# Replacements in a nanobody directed at a DUF4440 protein

The target was a DUF4440 domain-containing protein from Actinomycetes, possibly represented by a single domain.

Target sequence: MRENDEVGQVLELERQLQRAETRRDRSRLVALLADDFVEIGASGVVWTKQSILELLGGESTADGIIEVHDLSGRILDVGVVLVQWTSRRSGRRARRSSIWRRTSDGWELVHHQGTPVVDGPPDRTG

Starting nanobody: EVQLVESGGGLVRAGGSLRLSCAASLRYVSLSNLYMGWFRQDPGKEREFVAAINGIDGSTSYPDSVKGRFTISKDNARNAVYLQMNNLKPEDTAVYYCAVRALLDLDDEEYRYWGQGTQVTVSS

The predicted pose of the binder on its target:
């Protein structure tokens, strides 16, 4: 029962992280990202907490909303939750995995990885 | 904070060459994870794309107006981006801006930074 509450809390944090207002908020990112956070992007680039924070001062050119589909969570161990979902933006999809770890004040994101979904043939004609 | 500083601009006669440099103040982010480019602008006009290099795979892109004359390159160790400009023409006169952008894969989020610009003047 309390473990289901924890999954729910973590899923809400995953959703919040996808919002532009959260992603532009330095103090919020410092609180949500673990100091040992690593993201491996769909292109294979590895981003760290420090590299993400270094980039916050630039112009954001992101437009549109990332759709969150099939969001689910699974407890891997006490205080460790795996989150999985599918992102969609501009017709492109990626399967996403995140690992969250409990802290004294809440939860922190430790790992995120996205894998592009390749839409195979046939292409639309006409 | 990321800062970009261009240098190497100046006055050159038509047919001459000039090399622009852009120093990036990067501590944690590598140029091999970024997209880099040069843009130019005449007063009262929109910025014009001049050159790009993809830091991840090294591929480059140029518009027809400069293709074959301009070459973009990078030096990861120096955190620097370069634009070699050969066979310069009076129409190449402009303020040249260095730009970098990071495409974060989490949400396809893009951050872009611009330098202050450096003047290039090509006299006939």
């Amino acid at each position: 029962m309390r473990e289901n509450d924890e999954v729910g809390q973590v899923l809400e944090l995953e959703r919040q992280l996808q919002r532009a207002e959260t992603r532009r908020d330095r103090s919020r990112l410092v609180a949500l990202l673990a100091d040992d956070f690593v993201e491996i992007g769909a292109s294979g680039v590895v981003w760290t907490k420090q590299s993400i924070l270094e980039l916050l001062g630039g112009e954001s050119t992101a437009d549109g909303i990332i759709e969150v589909h099939d969001l689910s969570g699974r407890i891997l161990d006490v205080g460790v939750v795996l989150v999985q979902w599918t992102s969609r933006r501009s017709g492109r999809r990626a399967r996403r995995s995140s690992i969250w770890r409990r802290t004294s004040d809440g939860w922190e994101l430790v790992h995120h990885q996205g894998t592009p979904v390749v839409d195979g043939p046939p292409d639309r004609t006409g | 904070e990321v800062q970009l500083v261009e240098s190497g601009g100046g006055l050159v006669r038509a047919g001459g060459s000039l090399r622009l440099s852009c120093a990036a103040s990067l501590r944690y982010v590598s140029l091999s994870n970024l997209y880099m480019g040069w843009f130019r602008q005449d007063p009262g006009k929109e910025r014009e794309f001049v050159a790009a290099i993809n830091g991840i795979d090294g591929s480059t892109s140029y518009p027809d107006s400069v293709k074959g004359r301009f070459t973009i390159s990078k030096d990861n160790a120096r955190n620097a981006v370069y634009l070699q400009m050969n066979n310069l023409k009076p129409e190449d006169t402009a303020v040249y801006y260095c730009a970098v952008r990071a495409l974060l894969d989490l949400d396809d989020e893009e951050y872009r930074y611009w330098g202050q610009g450096t003047q290039v003047t090509v006299s006939s």

The site comprised target Val45 and Trp47 on a strand, a helix bearing Glu54 and Leu55, the following loop through Thr61, and several arginines. Numbering is sequential along each chain. All structures and outcomes here were predicted, not measured. Each mutant was made from, and compared with, the best binder so far, termed the incumbent.

## Leu34Met

Leu34 in CDR1 only grazed target Trp47. The Leu34Met mutant was predicted to lose much affinity. No reliable pose emerged, which so marginal a contact did not explain.

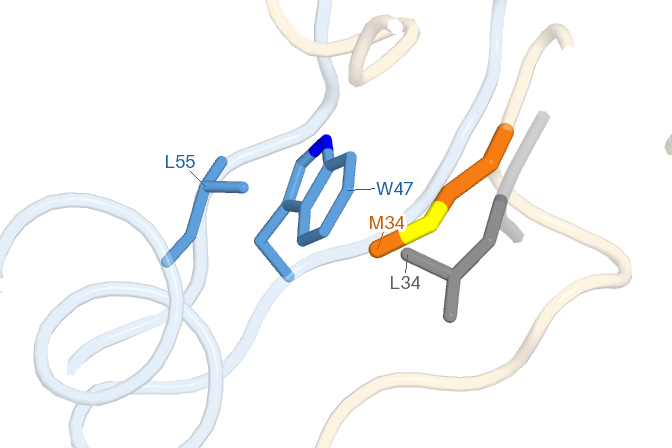
Leu34Met near target Trp47 and Leu55, with old side chains gray, new ones orange and target residues blue in all close-ups. The close-ups each come from a single predicted structure, whose polar contacts are dashed; some don't hold up in repeat predictions, and the text doesn't count them.

## Asp105His

The backbone of Asp105 in CDR3 hydrogen-bonded to target Arg96. The mutant was a weaker predicted hit than the incumbent. Histidine kept that bond and added others to target Arg23 and Glu39, but losing a negative charge among arginines probably cost more.

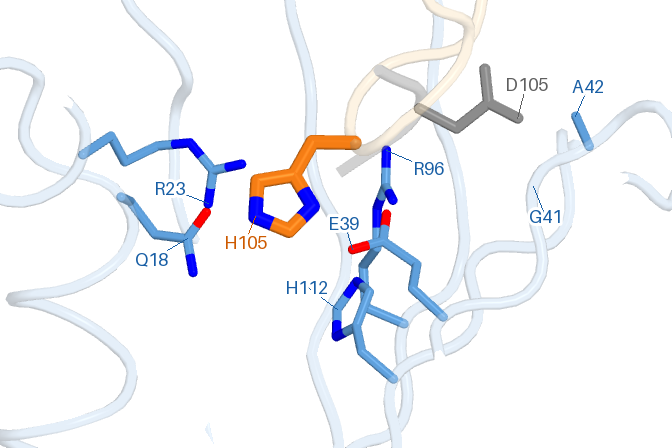
Asp105His with target Arg23, Glu39 and Arg96.

## Arg27Tyr and Tyr28Arg

Both CDR1 residues made backbone hydrogen bonds to target Glu54, and Tyr28 also lay against Gln50, Ser51 and Glu54. The pair made the modelled binder stick far less tightly. Its placement became uncertain; losing the ring against the helix may have contributed, though neither replacement was tested alone.

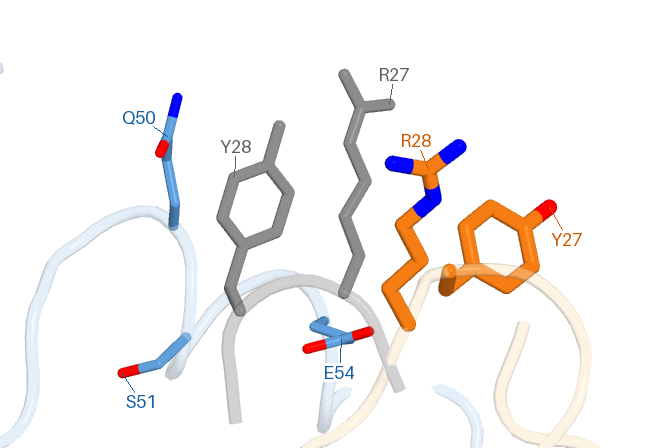
Arg27Tyr and Tyr28Arg, laid onto the earlier pose, beside target Gln50, Ser51 and Glu54.

## Tyr113Arg

Tyr113 in CDR3 rested on target Leu55 and Gly58 and hydrogen-bonded to their backbones. The mutant was computed to bind about as strongly as the incumbent and was not retained. Arginine bonded to the backbone of target Leu55 and Leu56 and lay along Gly57 and Gly58, apparently substituting for the ring.

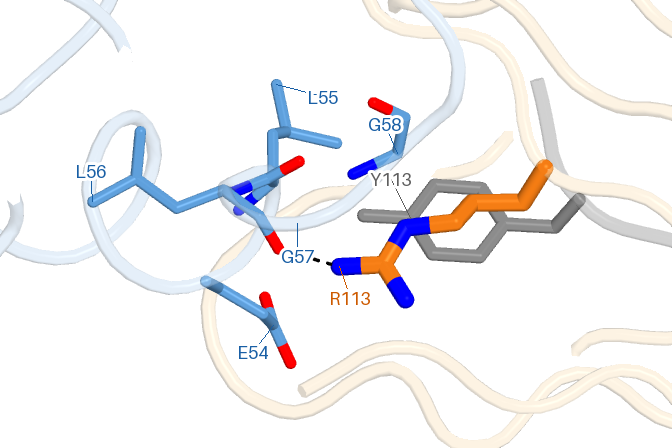
Tyr113Arg beside target Leu55 through Gly58.

## Asp108Glu

Asp108 in CDR3 touched target Arg89 and formed a salt bridge with Arg92. Following the replacement, the target was expected to be bound better, and this mutant became the incumbent. Glutamate bridged both arginines and added a backbone hydrogen bond to Arg89, probably thanks to the reach of its extra methylene.

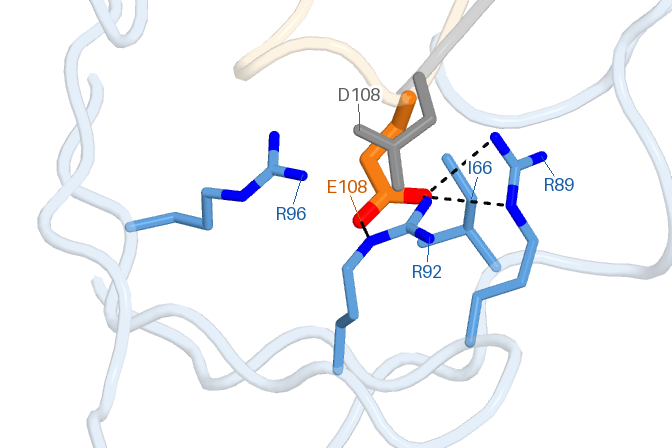
Asp108Glu with target Arg89 and Arg92.

## Tyr111Phe

In the incumbent, Tyr111 of CDR3 lay against target Gly58. Predicted binding worsened with Tyr111Phe. Phenylalanine kept the contact, leaving the apparent value of the hydroxyl unexplained.

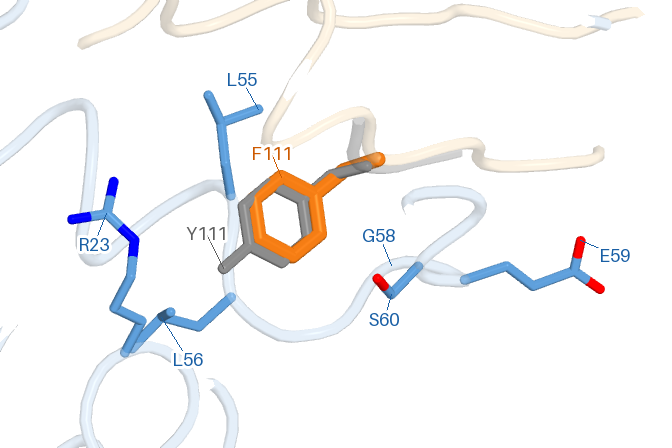
Tyr111Phe near target Leu55, Leu56 and Gly58.

## Asp107Ser

Asp107 in CDR3 made only slight contact with target Ala42. The mutant lost affinity in the prediction. Serine hydrogen-bonded to target Arg23, but neighboring binder Leu106 left target Ala42, Arg96 and Gly114. Loop rearrangement or the lost charge may have been responsible.

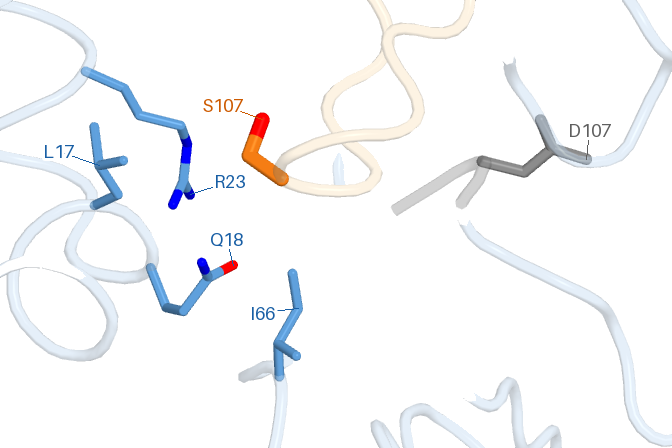
Asp107Ser near target Arg23 and Ile66, with the old binder laid onto the new pose.

## Tyr113Leu

Tyr113 now covered target Leu55 and Gly58 and bonded to the Leu55 backbone. The mutant was a much weaker predicted hit. Leucine touched only Gly58, and binder Ala102 also lost target Leu55. A short, branched side chain seemingly could not span the end of the helix as tyrosine and arginine had.

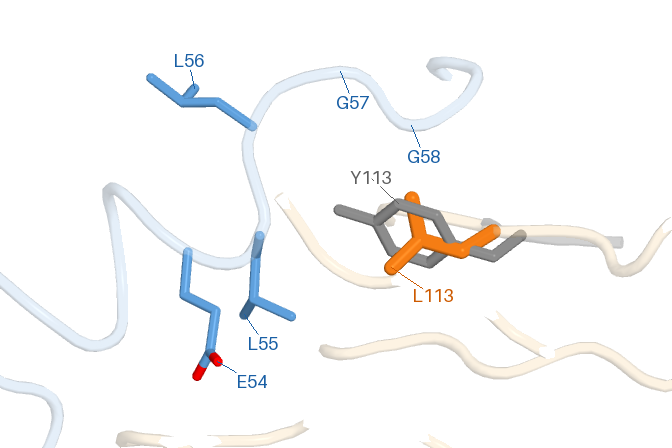
Tyr113Leu beside target Leu55 and Gly58.

## Asn33Phe and Tyr113Phe

Asn33 in CDR1 lay on target Val45 and Trp47, while Tyr113 retained its contacts with Leu55 and Gly58. Together, the replacements made the modelled binder stick more tightly, and both were carried forward. Phe33 met the same hydrophobic pair, plausibly suiting it better than an amide. Phe113 gave up the hydrogen bond but covered target Leu55, Gly57 and Gly58. Neither replacement could be credited individually.

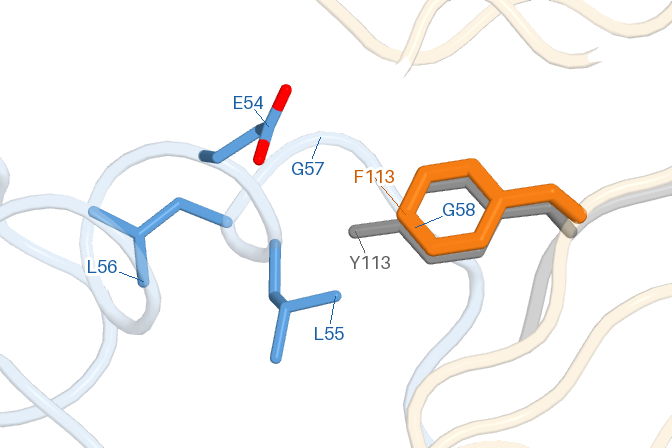
Tyr113Phe beside target Leu55, Gly57 and Gly58.

## Glu108Asp

Glu108 contacted target Arg89 and Arg92, with a backbone hydrogen bond to the first and a salt bridge to the second. The mutant was computed to bind far less strongly than the incumbent. Aspartate merely brushed Arg89, and binder Ala102 and Leu104 lost target Leu55. This supported the inference that length mattered as well as charge.

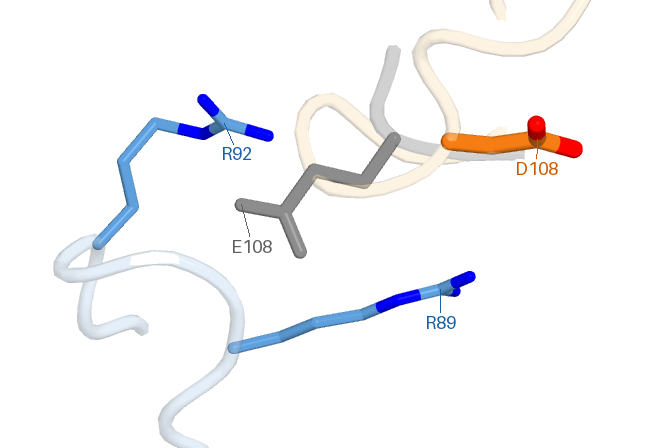
Glu108Asp with target Arg89 and Arg92.

## Leu103Gln

Leu103 in CDR3 had little contact with target Trp47. After the replacement, the target was expected to be bound much worse. Glutamine was equally peripheral, but binder Glu108 lost its salt bridge to target Arg92, which passed to binder Glu109. Leucine may therefore have helped shape the loop.

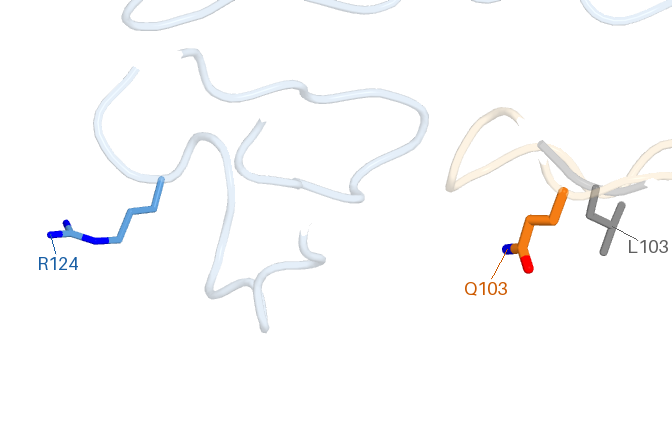
Leu103Gln near target Arg124.

## Arg101Ser and Leu103Ile

Arg101 in CDR3 had no stable target contact, and Leu103 grazed target Trp47. Predicted binding worsened with this pair. Neither new residue engaged the target further, while binder Asp105 exchanged its salt bridge with target Arg89 for one with Arg23. The effect was probably indirect and could not be assigned to either replacement.

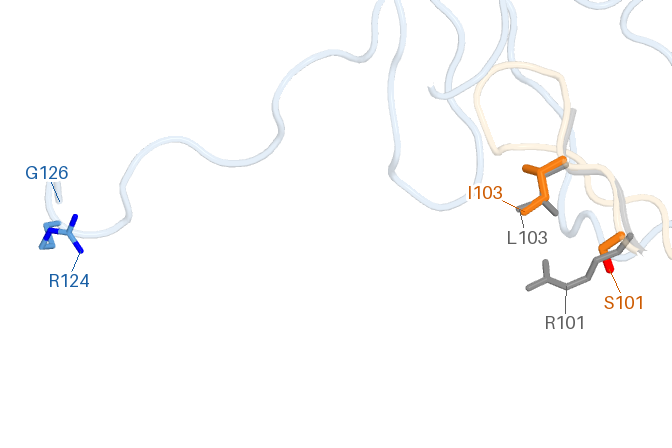
Arg101Ser and Leu103Ile near target Arg124 and Gly126.

## Val29Thr

Val29 in CDR1 nestled against target Trp47, Ser51, Glu54 and Leu55, its backbone bonded to Glu54. The mutant was predicted to lose affinity. Threonine added a hydrogen bond to Glu54 but lost the packing, suggesting that this partly hydrophobic niche disfavored a hydroxyl.

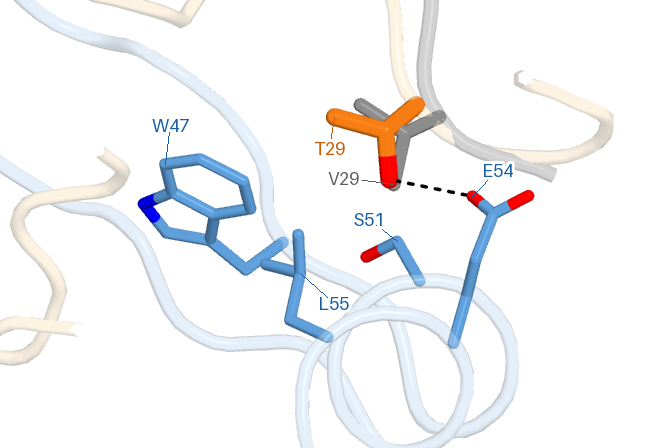
Val29Thr among target Trp47, Ser51, Glu54 and Leu55.

## Val29Ile and Phe113Tyr

Val29 occupied that same niche, and Phe113 covered target Leu55, Gly57 and Gly58. The double mutant was a far weaker predicted hit. Both positions kept their contacts and tyrosine added hydrogen bonds to the target backbone, yet binder Asp105 lost its salt bridges to target Arg89 and Arg96. Local contacts did not explain the decline, and the replacements were not separated.

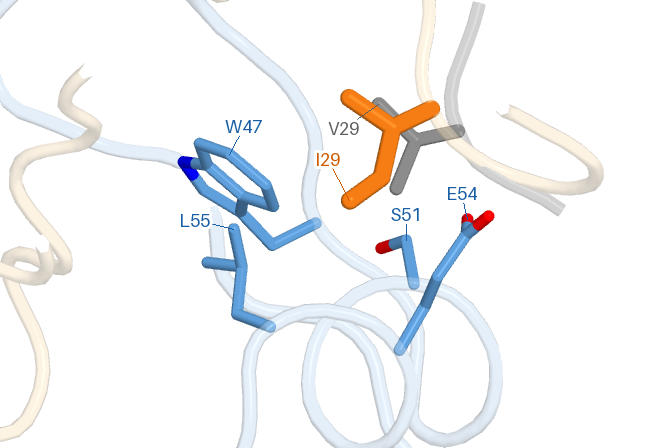
Val29Ile among target Trp47, Ser51, Glu54 and Leu55.

## Ile56Tyr

Ile56 in CDR2 rested on target Val45. Ile56Tyr made the modelled binder stick much less tightly. Tyrosine kept that contact and bonded to the backbone of target Ser43, but CDR3 lost contacts with target Arg89, Arg92 and Arg96. The bulkier ring may have shifted the binder.

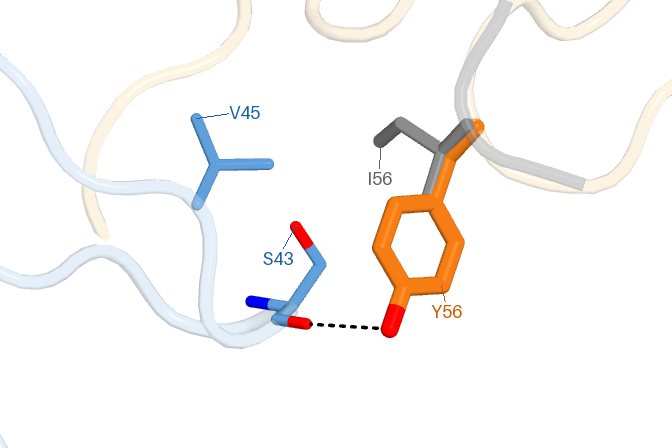
Ile56Tyr beside target Ser43 and Val45.

## Tyr35Met and Ile56Thr

Tyr35 in CDR1 made no lasting target contact, whereas Ile56 touched target Val45. The mutant was computed to bind far less strongly than the incumbent. Met35 remained unengaged, Thr56 only skimmed target Ser43 and Val45, and binder Val29 lost target Trp47 and Glu54. Reduced hydrophobic packing was a plausible cause, although Tyr35Met may have contributed.

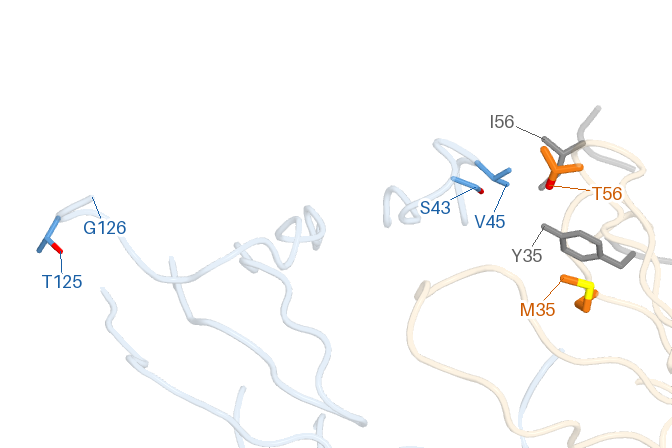
Tyr35Met and Ile56Thr, with target Ser43 and Val45.

## The final binder and the target's preferences

The best design carried Asn33Phe, Asp108Glu and Tyr113Phe. It had a confidently modelled interface and was predicted to bind far better than the starting nanobody.

Final sequence: EVQLVESGGGLVRAGGSLRLSCAASLRYVSLSFLYMGWFRQDPGKEREFVAAINGIDGSTSYPDSVKGRFTISKDNARNAVYLQMNNLKPEDTAVYYCAVRALLDLDEEEYRFWGQGTQVTVSS

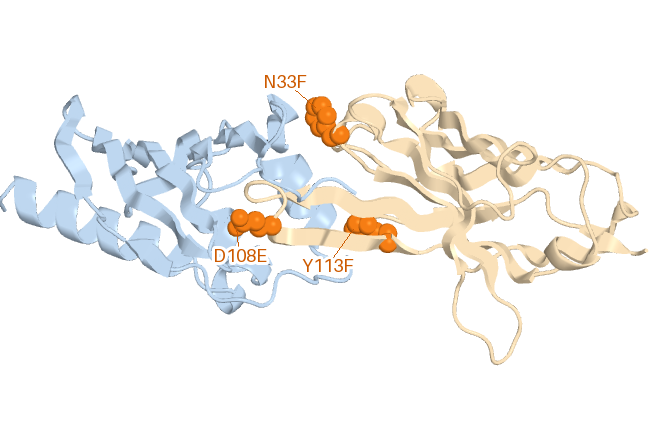
The final complex, with the target pale blue, the binder pale orange and side chains differing from the start as orange spheres.

The predictions favored nonpolar cover over target Val45, Trp47 and Leu55, supplied by binder Val29, Phe33, Ile56, Ala102 and Leu104. Position 113 suited an aromatic ring or, in the one background tested, arginine. Backbone hydrogen bonds tied binder residues 27 to 29 to target Glu54, and binder Glu110 and Arg112 to target Thr61 and Glu59.

The target's arginines favored acidic partners in CDR3: Asp105 for Arg89 and Arg96, the longer Glu108 for Arg92, and Glu109 for Arg23.

The predictions argued against removing the charge at binder position 105 or 107, shortening Glu108, and introducing threonine at 29, tyrosine at 56, phenylalanine at 111 or leucine at 113. They also favored retaining Leu34 and Leu103 despite their scant target contact. An added hydrogen bond generally did not compensate for lost packing or salt bridges.